An antibody Fv against a DUF6883 domain-containing protein

The starting design was an antibody Fv that sat on its target, a DUF6883 domain-containing protein from Planctomycetia, with both chains engaged.

The target sequence was: MPIPHSESAVVPAEKLTDYLLNLSHPVGGPKARWFQSHGFVVESAESLKECLLGIARTSDDFAEEMTLYGAKYVGRGELECPDGARPRIVTVWIVETGTLAPRFVTAYPDEVDS

The starting Fv was: VH: QVQLQESGPGLVKPSETLSLTCTVSGFTGSPHEIHWVRQAPGKGLEWLGVILEDANINYNTPFTSRLTISVDTSKNQFSLKLSSVTAADTAVYYCAREKILGRTHWGQGTLVTVSS VL: EIVLTQSPDFQSVTPKEKVTITCRASQSISKNLHWYQQKPDQSPKLLIKHVSELLSGIPSRFSGSGSGTDFTLTINSLEAEDAATYYCQQFYQVPSTFGQGTKLEIK

Folding the sequences together gives this model.
């Protein structure tokens, strides 16, 4: 299913610079290594933001899960990377209780076969 | 398969800090929410707080001044510290991993007794 | 905080009978409710998420229903292994809370 209000989706800049592309982040560090290995760098986090927003706006392959803080939307999409690769990733978005706009939570490579 | 194991001292003196570790194994890179729940002997379950997959932390309101939840990803360890304990904090402490679109896994729990 | 009140607190039941446990919330929690089973000296086990979503590996004799403030866990043909304490949990708002529990025993 598509994310409700996907055109209003937001990716906070600090979520990318301080977490998803931060090699030293205690939770995000391994994710940052993966994204940077495909050419996403902290200095140009805007390109990653545009890719993530693109997935949120165009994919209809999201699953909804109600949580303590609102509805999470977990969906797959292709990531067009600076190195030319197009790996599949999972993106997680939240519509917090009392809000309408989806906010980016995290993203990681698709674990097709665990 | 994800497995969780709580560890800690078992006995803590009043006014001291209770310190527990939850070690998570079988992690496959999916996001984790780690919840802490306790159960006083013969009583029901009490939710203490959660550390989310982006390291944001939320505490049950009565505990906000005494409770610290943290993570060390180099060791796949989640920690809980509860300061200024009293006998009312005697309980079995559980960590539980909630996987998005999946099941929740609980550790076996560890009894912490607060006694002089 | 949201209070969950279970009924009954305790029930002694004959095998093969239908058992119904209720959970009432102090305010609407939509379908933000889970059911857990806990056997003596064991950690809680998630049976049903989101009111009615039965997890794989859980026997089909378990079912859940409800929305808003009134929720029900049903065991259609009780088996001896179902003797346990059952808890509902709301995850509608912080802090998450549990019902006081319902203990089932076999006659």
């Amino acid at each position: 299913m598509p994310i409700p209000h996907s055109e209003s989706a937001v990716v906070p800049a600090e979520k990318l610079t301080d977490y998803l592309l931060n090699l030293s982040h205690p939770v995000g560090g391994p994710k940052a290594r993966w994204f940077q290995s495909h050419g996403f760098v902290v200095e140009s986090a805007e390109s990653l933001k545009e890719c993530l927003l693109g997935i949120a706006r165009t994919s209809d392959d999201f699953a909804e899960e109600m949580t303590l803080y609102g509805a999470k939307y977990v969906g797959r999409g292709e990531l067009e990377c600076p190195d030319g690769a197009r790996p599949r990733i999972v993106t997680v978005w939240i519509v917090e209780t009392g809000t309408l706009a989806p906010r980016f939570v995290t993203a990681y490579p698709d674990e097709v076969d665990s | 398969q994800v497995q969780l194991q709580e560890s800690g001292p078992g006995l803590v003196k009043p006014s001291e800090t209770l310190s527990l570790t939850c070690t998570v194994s079988g992690f496959t890179g999916s996001p984790h929410e780690i919840h802490w729940v306790r159960q006083a002997p013969g009583k029901g379950l009490e939710w203490l707080g959660v550390i989310l997959e982006d390291a944001n932390i939320n505490y049950n309101t009565p505990f906000t001044s005494r409770l610290t939840i943290s993570v060390d990803t180099s060791k796949n360890q989640f920690s809980l510290k509860l300061s200024s304990v009293t006998a009312a904090d005697t309980a079995v402490y559980y960590c539980a991993r909630e996987k998005i679109l999946g099941r929740t896994h609980w550790g076996q729990g560890t009894l912490v007794t607060v006694s002089s | 905080e949201i209070v969950l009140t279970q009924s009954p607190d305790f029930q002694s039941v004959t095998p093969k009978e239908k058992v119904t446990i209720t959970c009432r919330a102090s305010q609407s929690i939509s379908k933000n409710l889970h059911w857990y089973q806990q056997k003596p000296d064991q950690s809680p086990k998630l049976l049903i998420k989101h009111v009615s979503e039965l997890l794989s590996g859980i026997p089909s004799r378990f079912s859940g229903s409800g929305s808003g403030t009134d929720f029900t866990l049903t065991i259609n043909s009780l088996e001896a292994e179902d003797a346990a304490t059952y808890y509902c949990q709301q995850f509608y708002q912080v802090p998450s809370t549990f019902g006081q529990g319902t203990k089932l025993e076999i006659k």

Every structure here, and every gain, loss or tie, is a computational estimate rather than a measurement. Binder residues carry H: or L: for the heavy or light chain, target residues have no prefix, and numbering is sequential along each chain.

The light chain lay along the target strand carrying E65, M66 and T67 and the following loop, L68 and Y69. CDR-H3 put H:I100 and H:L101 against the strands around V74. H:E33 and H:E53 formed salt bridges with K72, H:D54 formed one with K15, and CDR-H1 hydrogen-bonded to E111. Each candidate was made from the running best and compared with it.

We begin with L:K49Y, in the framework, after which the predicted interface was far less stable. The lysine had formed a salt bridge with E65, and with tyrosine no reliable pose emerged. E65 also lay near the binder's acidic H:E98, so a positive charge may have been especially useful here.

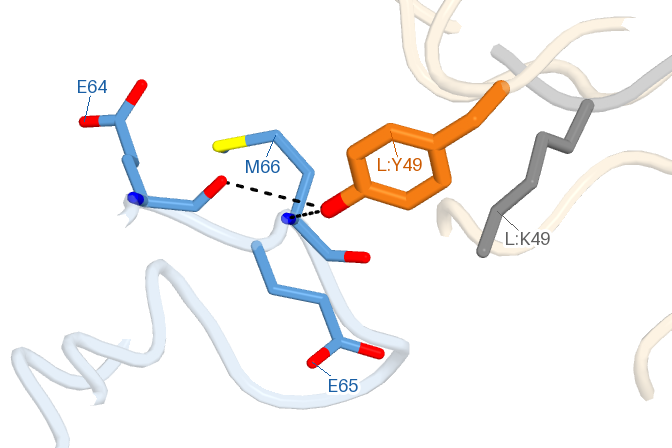
L:K49Y is shown with the old side chain in gray, the new one in orange, and target residues E64, E65 and M66 in blue. Here and below, any dashes link polar atoms that lie close in one sampled model; the text goes by what most predictions agree on, which may be fewer bonds.

As far as predicted binding went, L:K49F was detrimental. Again the binder could not be placed with confidence. Neither aromatic ring could replace the charge facing E65, which suggests a common cause, and the lysine stayed.

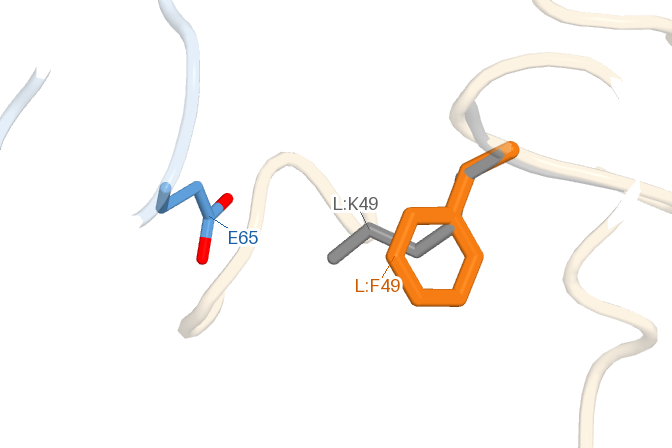
L:K49F is shown near E65, with the variant laid onto the earlier design's pose.

The L:V94P substitution, in CDR-L3, enhanced predicted affinity. Proline rested against L68 and Y69 just as valine had, while H:T28 lost its hydrogen bond to E111 and H:I100 left V92. Those contacts do not explain the gain, though proline may have steadied the loop by restricting its backbone. This became the running best.

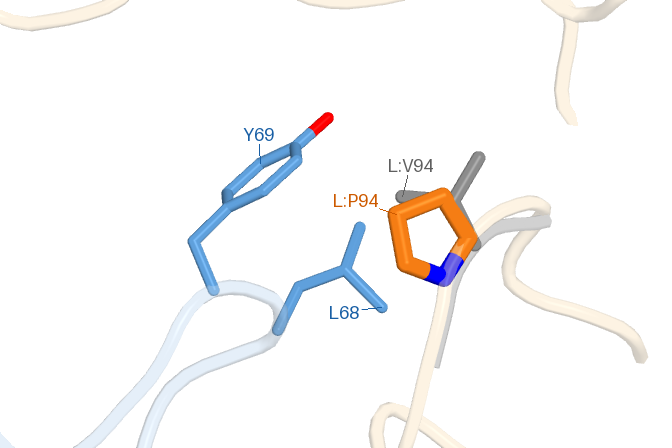
L:V94P is shown beside L68 and Y69.

For L:N32M in CDR-L1 together with L:H50I in CDR-L2, the model expected binding to fall. Methionine settled against M66, which asparagine had only grazed. But isoleucine gave up the histidine's contact with E65 and its hydrogen bond to the M66 backbone, and H:W47 came off L68. The losses probably outweighed the gain, though neither mutation was tested alone.

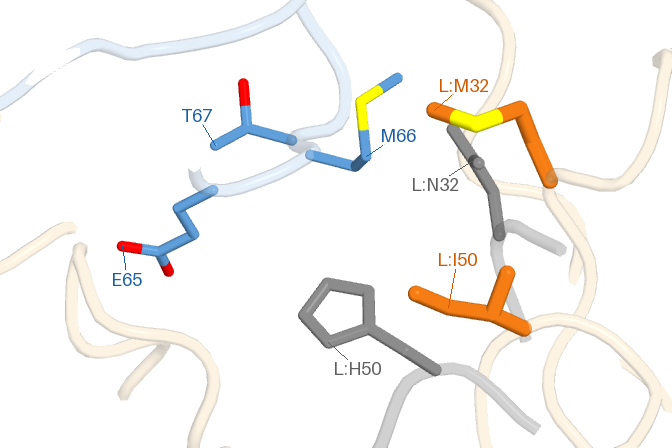
L:N32M and L:H50I are shown with E65, M66 and T67.

After H:D54E, in CDR-H2, the modelled interface was about as stable as before. The longer acid kept the salt bridge with K15 but no longer leaned on Y19, hinting that charge mattered more than the exact fit. The running best kept its aspartate.

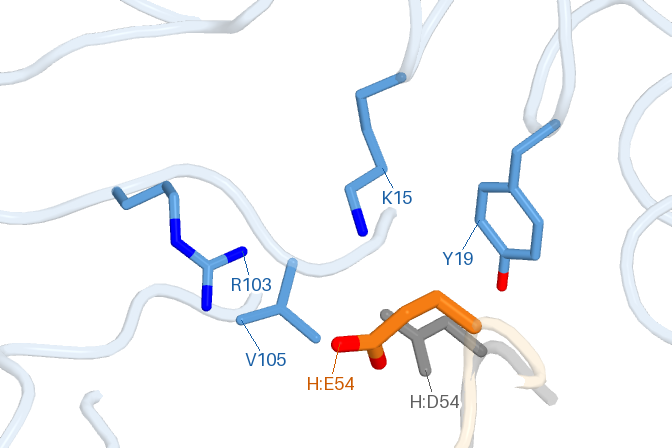
H:D54E is shown among K15, Y19, R103 and V105.

For binding the target, L:F91L in CDR-L3 was predicted to be neutral. Phenylalanine had spanned M66, T67 and L68, whereas leucine reached only L68. The aromatic ring was apparently dispensable, but the mutation was not carried forward.

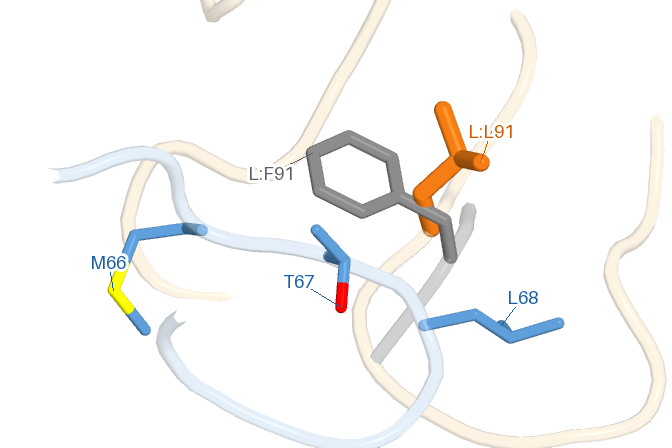
L:F91L is shown alongside M66, T67 and L68.

The H:A55V substitution, in CDR-H2, sharply reduced predicted affinity. Alanine had nestled against V27, in a target loop, and the valine variant had no dependable pose. Perhaps there was room for a methyl group but not for a branched side chain.

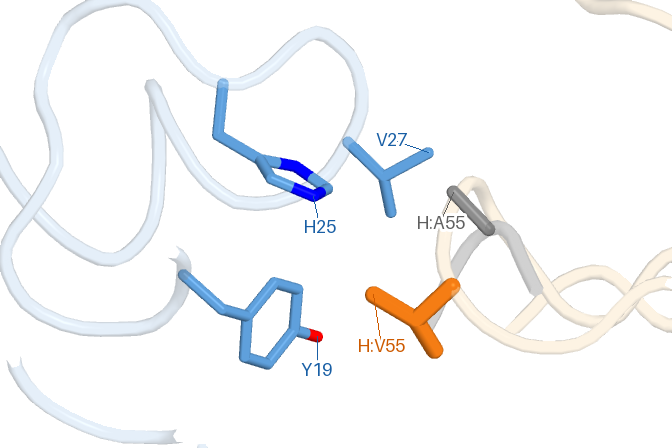
H:A55V is shown with Y19, H25 and V27, the variant laid onto the earlier design's pose.

For H:N58G, also in CDR-H2, the model expected binding to rise. Asparagine had lain against Y69 and hydrogen-bonded to it, while glycine hardly reached it, so the contacts offer no explanation. Glycine may have relieved crowding or backbone strain. It joined L:V94P in the running best.

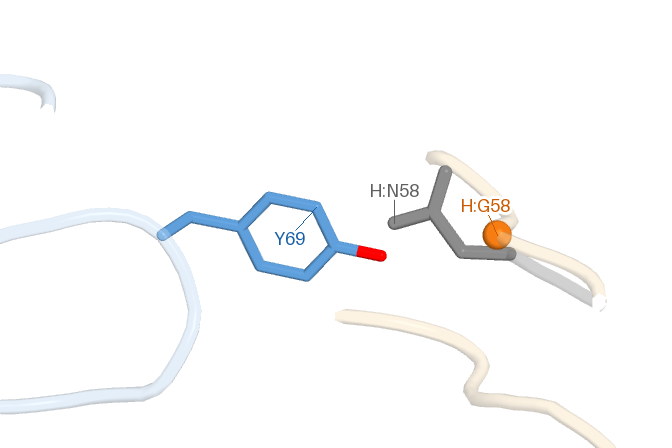
H:N58G is shown next to Y69.

The computed interface after L:P94V, which restored the original valine, was less stable. Both residues met L68 and Y69. Proline had now been preferred with either asparagine or glycine at heavy position 58, consistent with an effect on the shape of its own loop, and it stayed.

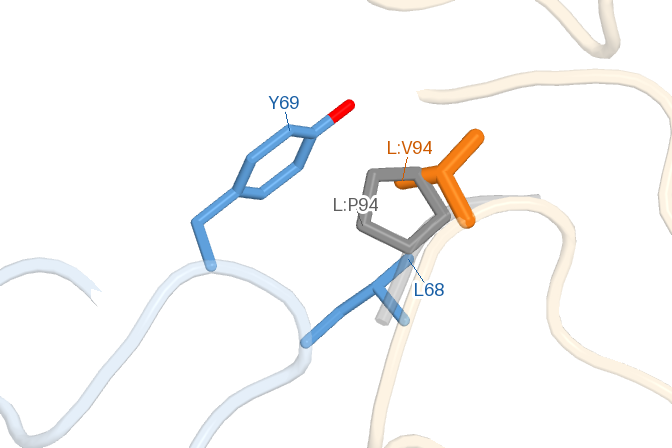
L:P94V is shown beside L68 and Y69.

As far as expected binding went, H:S30I in CDR-H1 was neutral. Serine only brushed Y108, and the larger isoleucine did no more, apparently finding no surface to bury itself against. Serine remained.

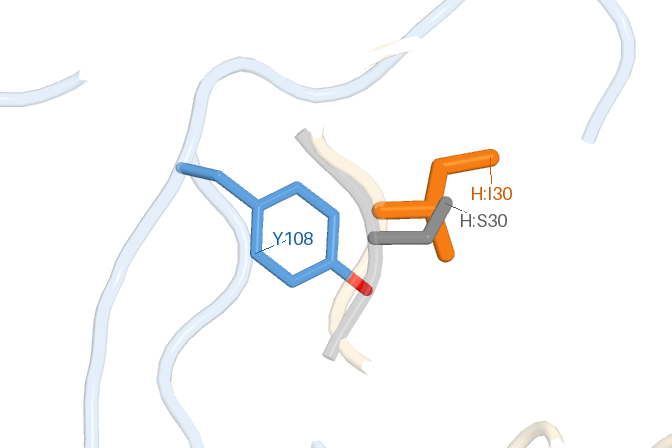
H:S30I is shown near Y108.

The paired substitutions H:E33W in CDR-H1 and L:Q93T in CDR-L3 left predicted affinity about the same. Tryptophan exchanged the glutamate's salt bridge with K72 for packing against T67, Y69 and K72, while threonine, like glutamine, scarcely met L68. Packing may have made up for the lost charge pair. Neither mutation was kept.

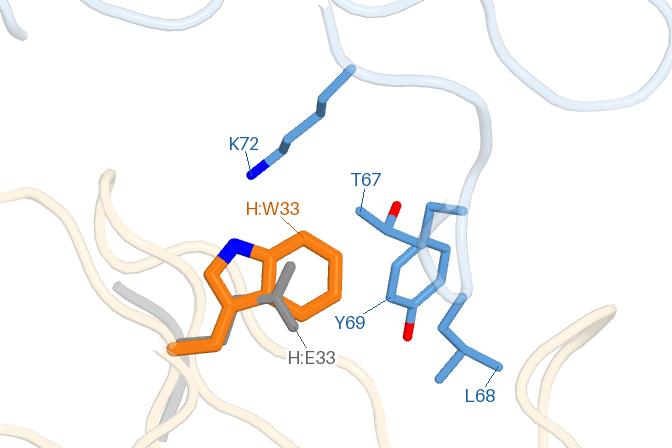
H:E33W is shown with T67, L68, Y69 and K72.

For L:P94D, the model expected binding to fall steeply. Where proline had fitted against L68 and Y69, aspartate only skimmed L68. A carboxylate is costly to strip of water and gains little from a leucine, so this patch likely needed a nonpolar partner.

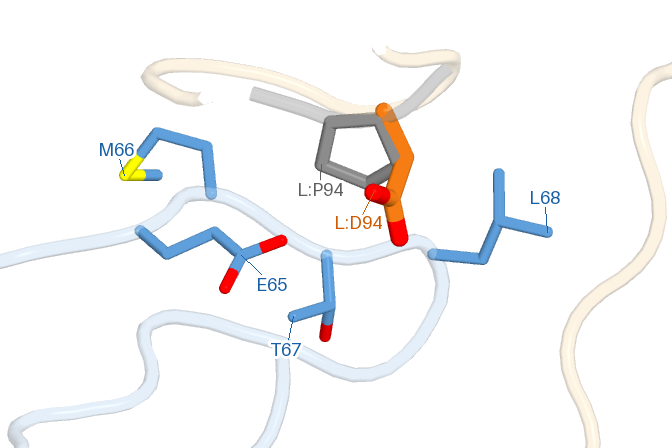
L:P94D is shown with E65 through L68, the old binder laid onto the new pose.

After L:N32Y in CDR-L1 and L:Y92M in CDR-L3, the predicted interface was less stable. The new tyrosine pressed against M66, as L:H50 now did too. Methionine kept a glancing contact with L68 but lost the one L:Y92 had with T97. These changes do not readily explain the decline, but once again a pair that added packing at M66 was discarded.

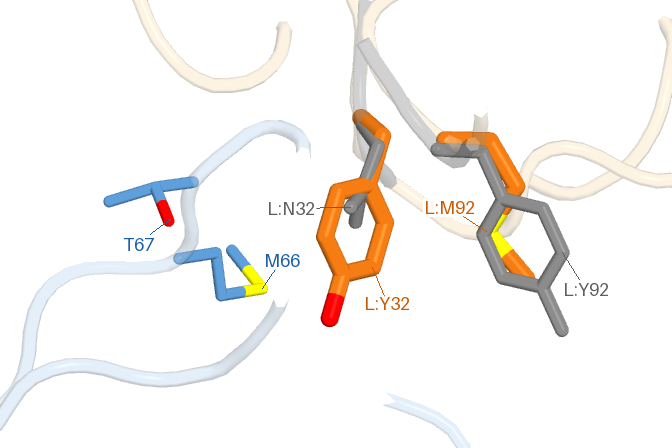
L:N32Y and L:Y92M are shown with M66 and T67.

In terms of predicted binding, H:G29D in CDR-H1 with H:L52Y in CDR-H2 was strongly detrimental. Glycine had only grazed K31 and Y108, whereas aspartate lay against K31 and made a backbone hydrogen bond to it. Tyrosine met Y69 as leucine had, but H:D54 lost Y19. The larger ring may have disturbed CDR-H2, although the pair leaves the cause open.

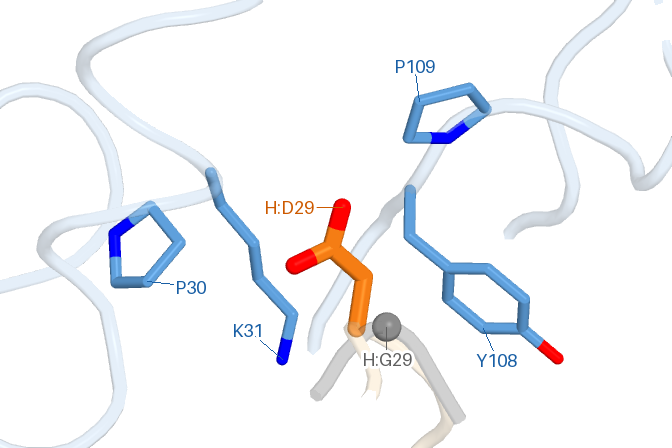
H:G29D is shown among P30, K31, Y108 and P109.

The H:G29N substitution enhanced computed affinity. Asparagine reached across to rest on Y108 and hydrogen-bond with E111. Its neutral amide can donate a hydrogen bond to a carboxylate, which plausibly suited this edge of the site. It entered the running best.

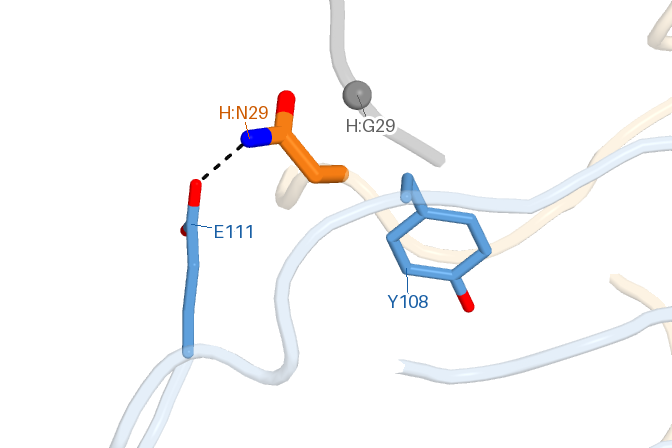
H:G29N is shown with Y108 and E111.

For H:S30G together with L:F91I, the model expected binding to rise. Glycine, like serine, made only faint contact with Y108. Isoleucine covered M66, T67 and L68 as phenylalanine had, and recovered a backbone-to-backbone hydrogen bond with L68 seen in the starting design. That bond or a freer CDR-H1 could have helped, so neither mutation can claim the credit. Both were carried forward.

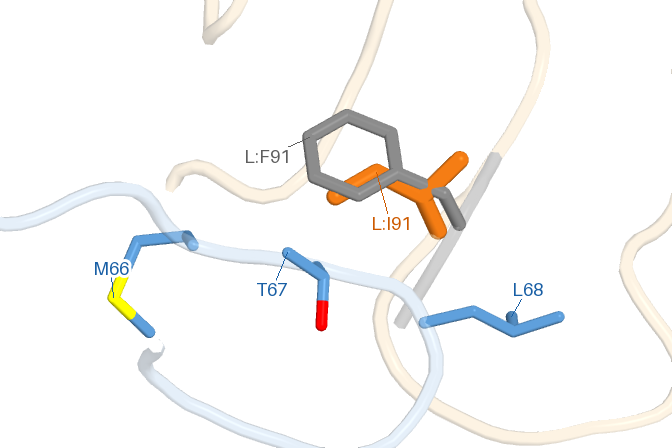
L:F91I is shown alongside M66, T67 and L68.

The modelled interface after H:D54Q was far less stable. Glutamine still touched K15 and Y19, but without the salt bridge or the contact with V105. The pose shifted: H:E53 lost its bridge to K72, H:A55 left V27 and L:Y92 left T97, although H:N29 regained a hydrogen bond to E111 that had lapsed. Since the similarly sized glutamate had been tolerated earlier, the missing charge was the likely cause.

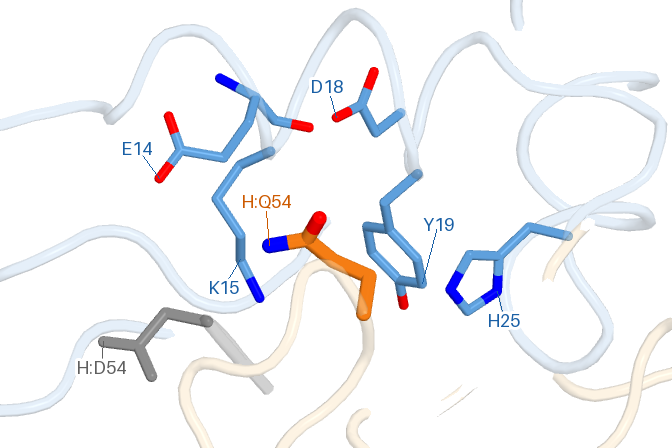
H:D54Q is shown with E14, K15, D18, Y19 and H25, the old binder laid onto the new pose.

As far as predicted binding went, H:L52F was detrimental. Phenylalanine kept the leucine's contact with Y69, but H:E53 lost its salt bridge with K72, H:D54 left V105 and L:Y92 left T97. As in the candidate carrying tyrosine here, a ring came with lost contacts further along CDR-H2, suggesting too much bulk. Leucine stayed.

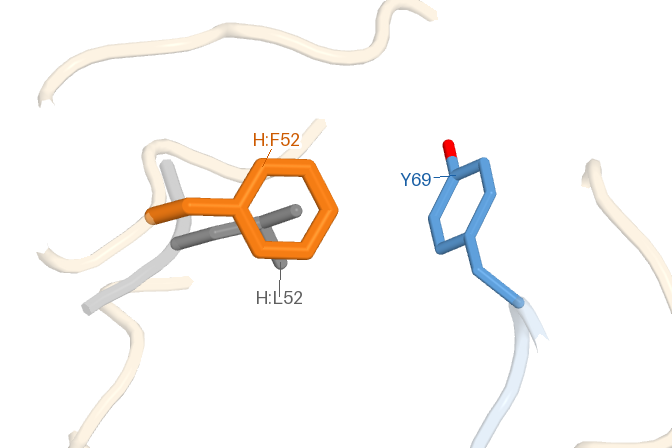
H:L52F is shown next to Y69.

The best design overall thus carried H:G29N, H:S30G, H:N58G, L:F91I and L:V94P. It was predicted to bind far better than the start, with a confidently modelled interface.

Its sequence was: VH: QVQLQESGPGLVKPSETLSLTCTVSGFTNGPHEIHWVRQAPGKGLEWLGVILEDANIGYNTPFTSRLTISVDTSKNQFSLKLSSVTAADTAVYYCAREKILGRTHWGQGTLVTVSS VL: EIVLTQSPDFQSVTPKEKVTITCRASQSISKNLHWYQQKPDQSPKLLIKHVSELLSGIPSRFSGSGSGTDFTLTINSLEAEDAATYYCQQIYQPPSTFGQGTKLEIK

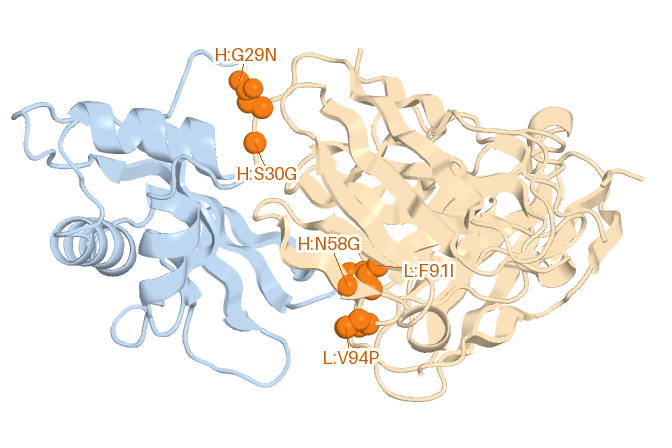
The whole final complex is shown with the target in pale blue, the binder in pale orange, and the side chains that differ from the start as orange spheres.

So what does this target want from a binder? The predictions favored complementary charges, above all a lysine at L:49 facing E65 and an acid at H:54 facing K15. They also favored compact nonpolar side chains along the stretch from M66 to Y69, with proline at L:94, leucine at H:52 and a hydrophobic residue at L:91, where isoleucine did well in company with glycine at H:30. In the final model, H:E33 and H:E53 paired with K72, L:H50 hydrogen-bonded to the M66 backbone, and H:I100 and H:L101 covered the strands around E65, though none of these was varied alone.

Around that core, the predictions favored small residues, alanine at H:55 and glycine at H:58, and asparagine at H:29, even though its contacts did not persist in the final model. They argued against removing the charge at L:49 or H:54, putting an acid at L:94, and crowding CDR-H2 with a branch at H:55 or a ring at H:52. Added contact alone was a poor guide, since candidates that gained packing could fare worse, while one that gave up a side chain was predicted to bind better.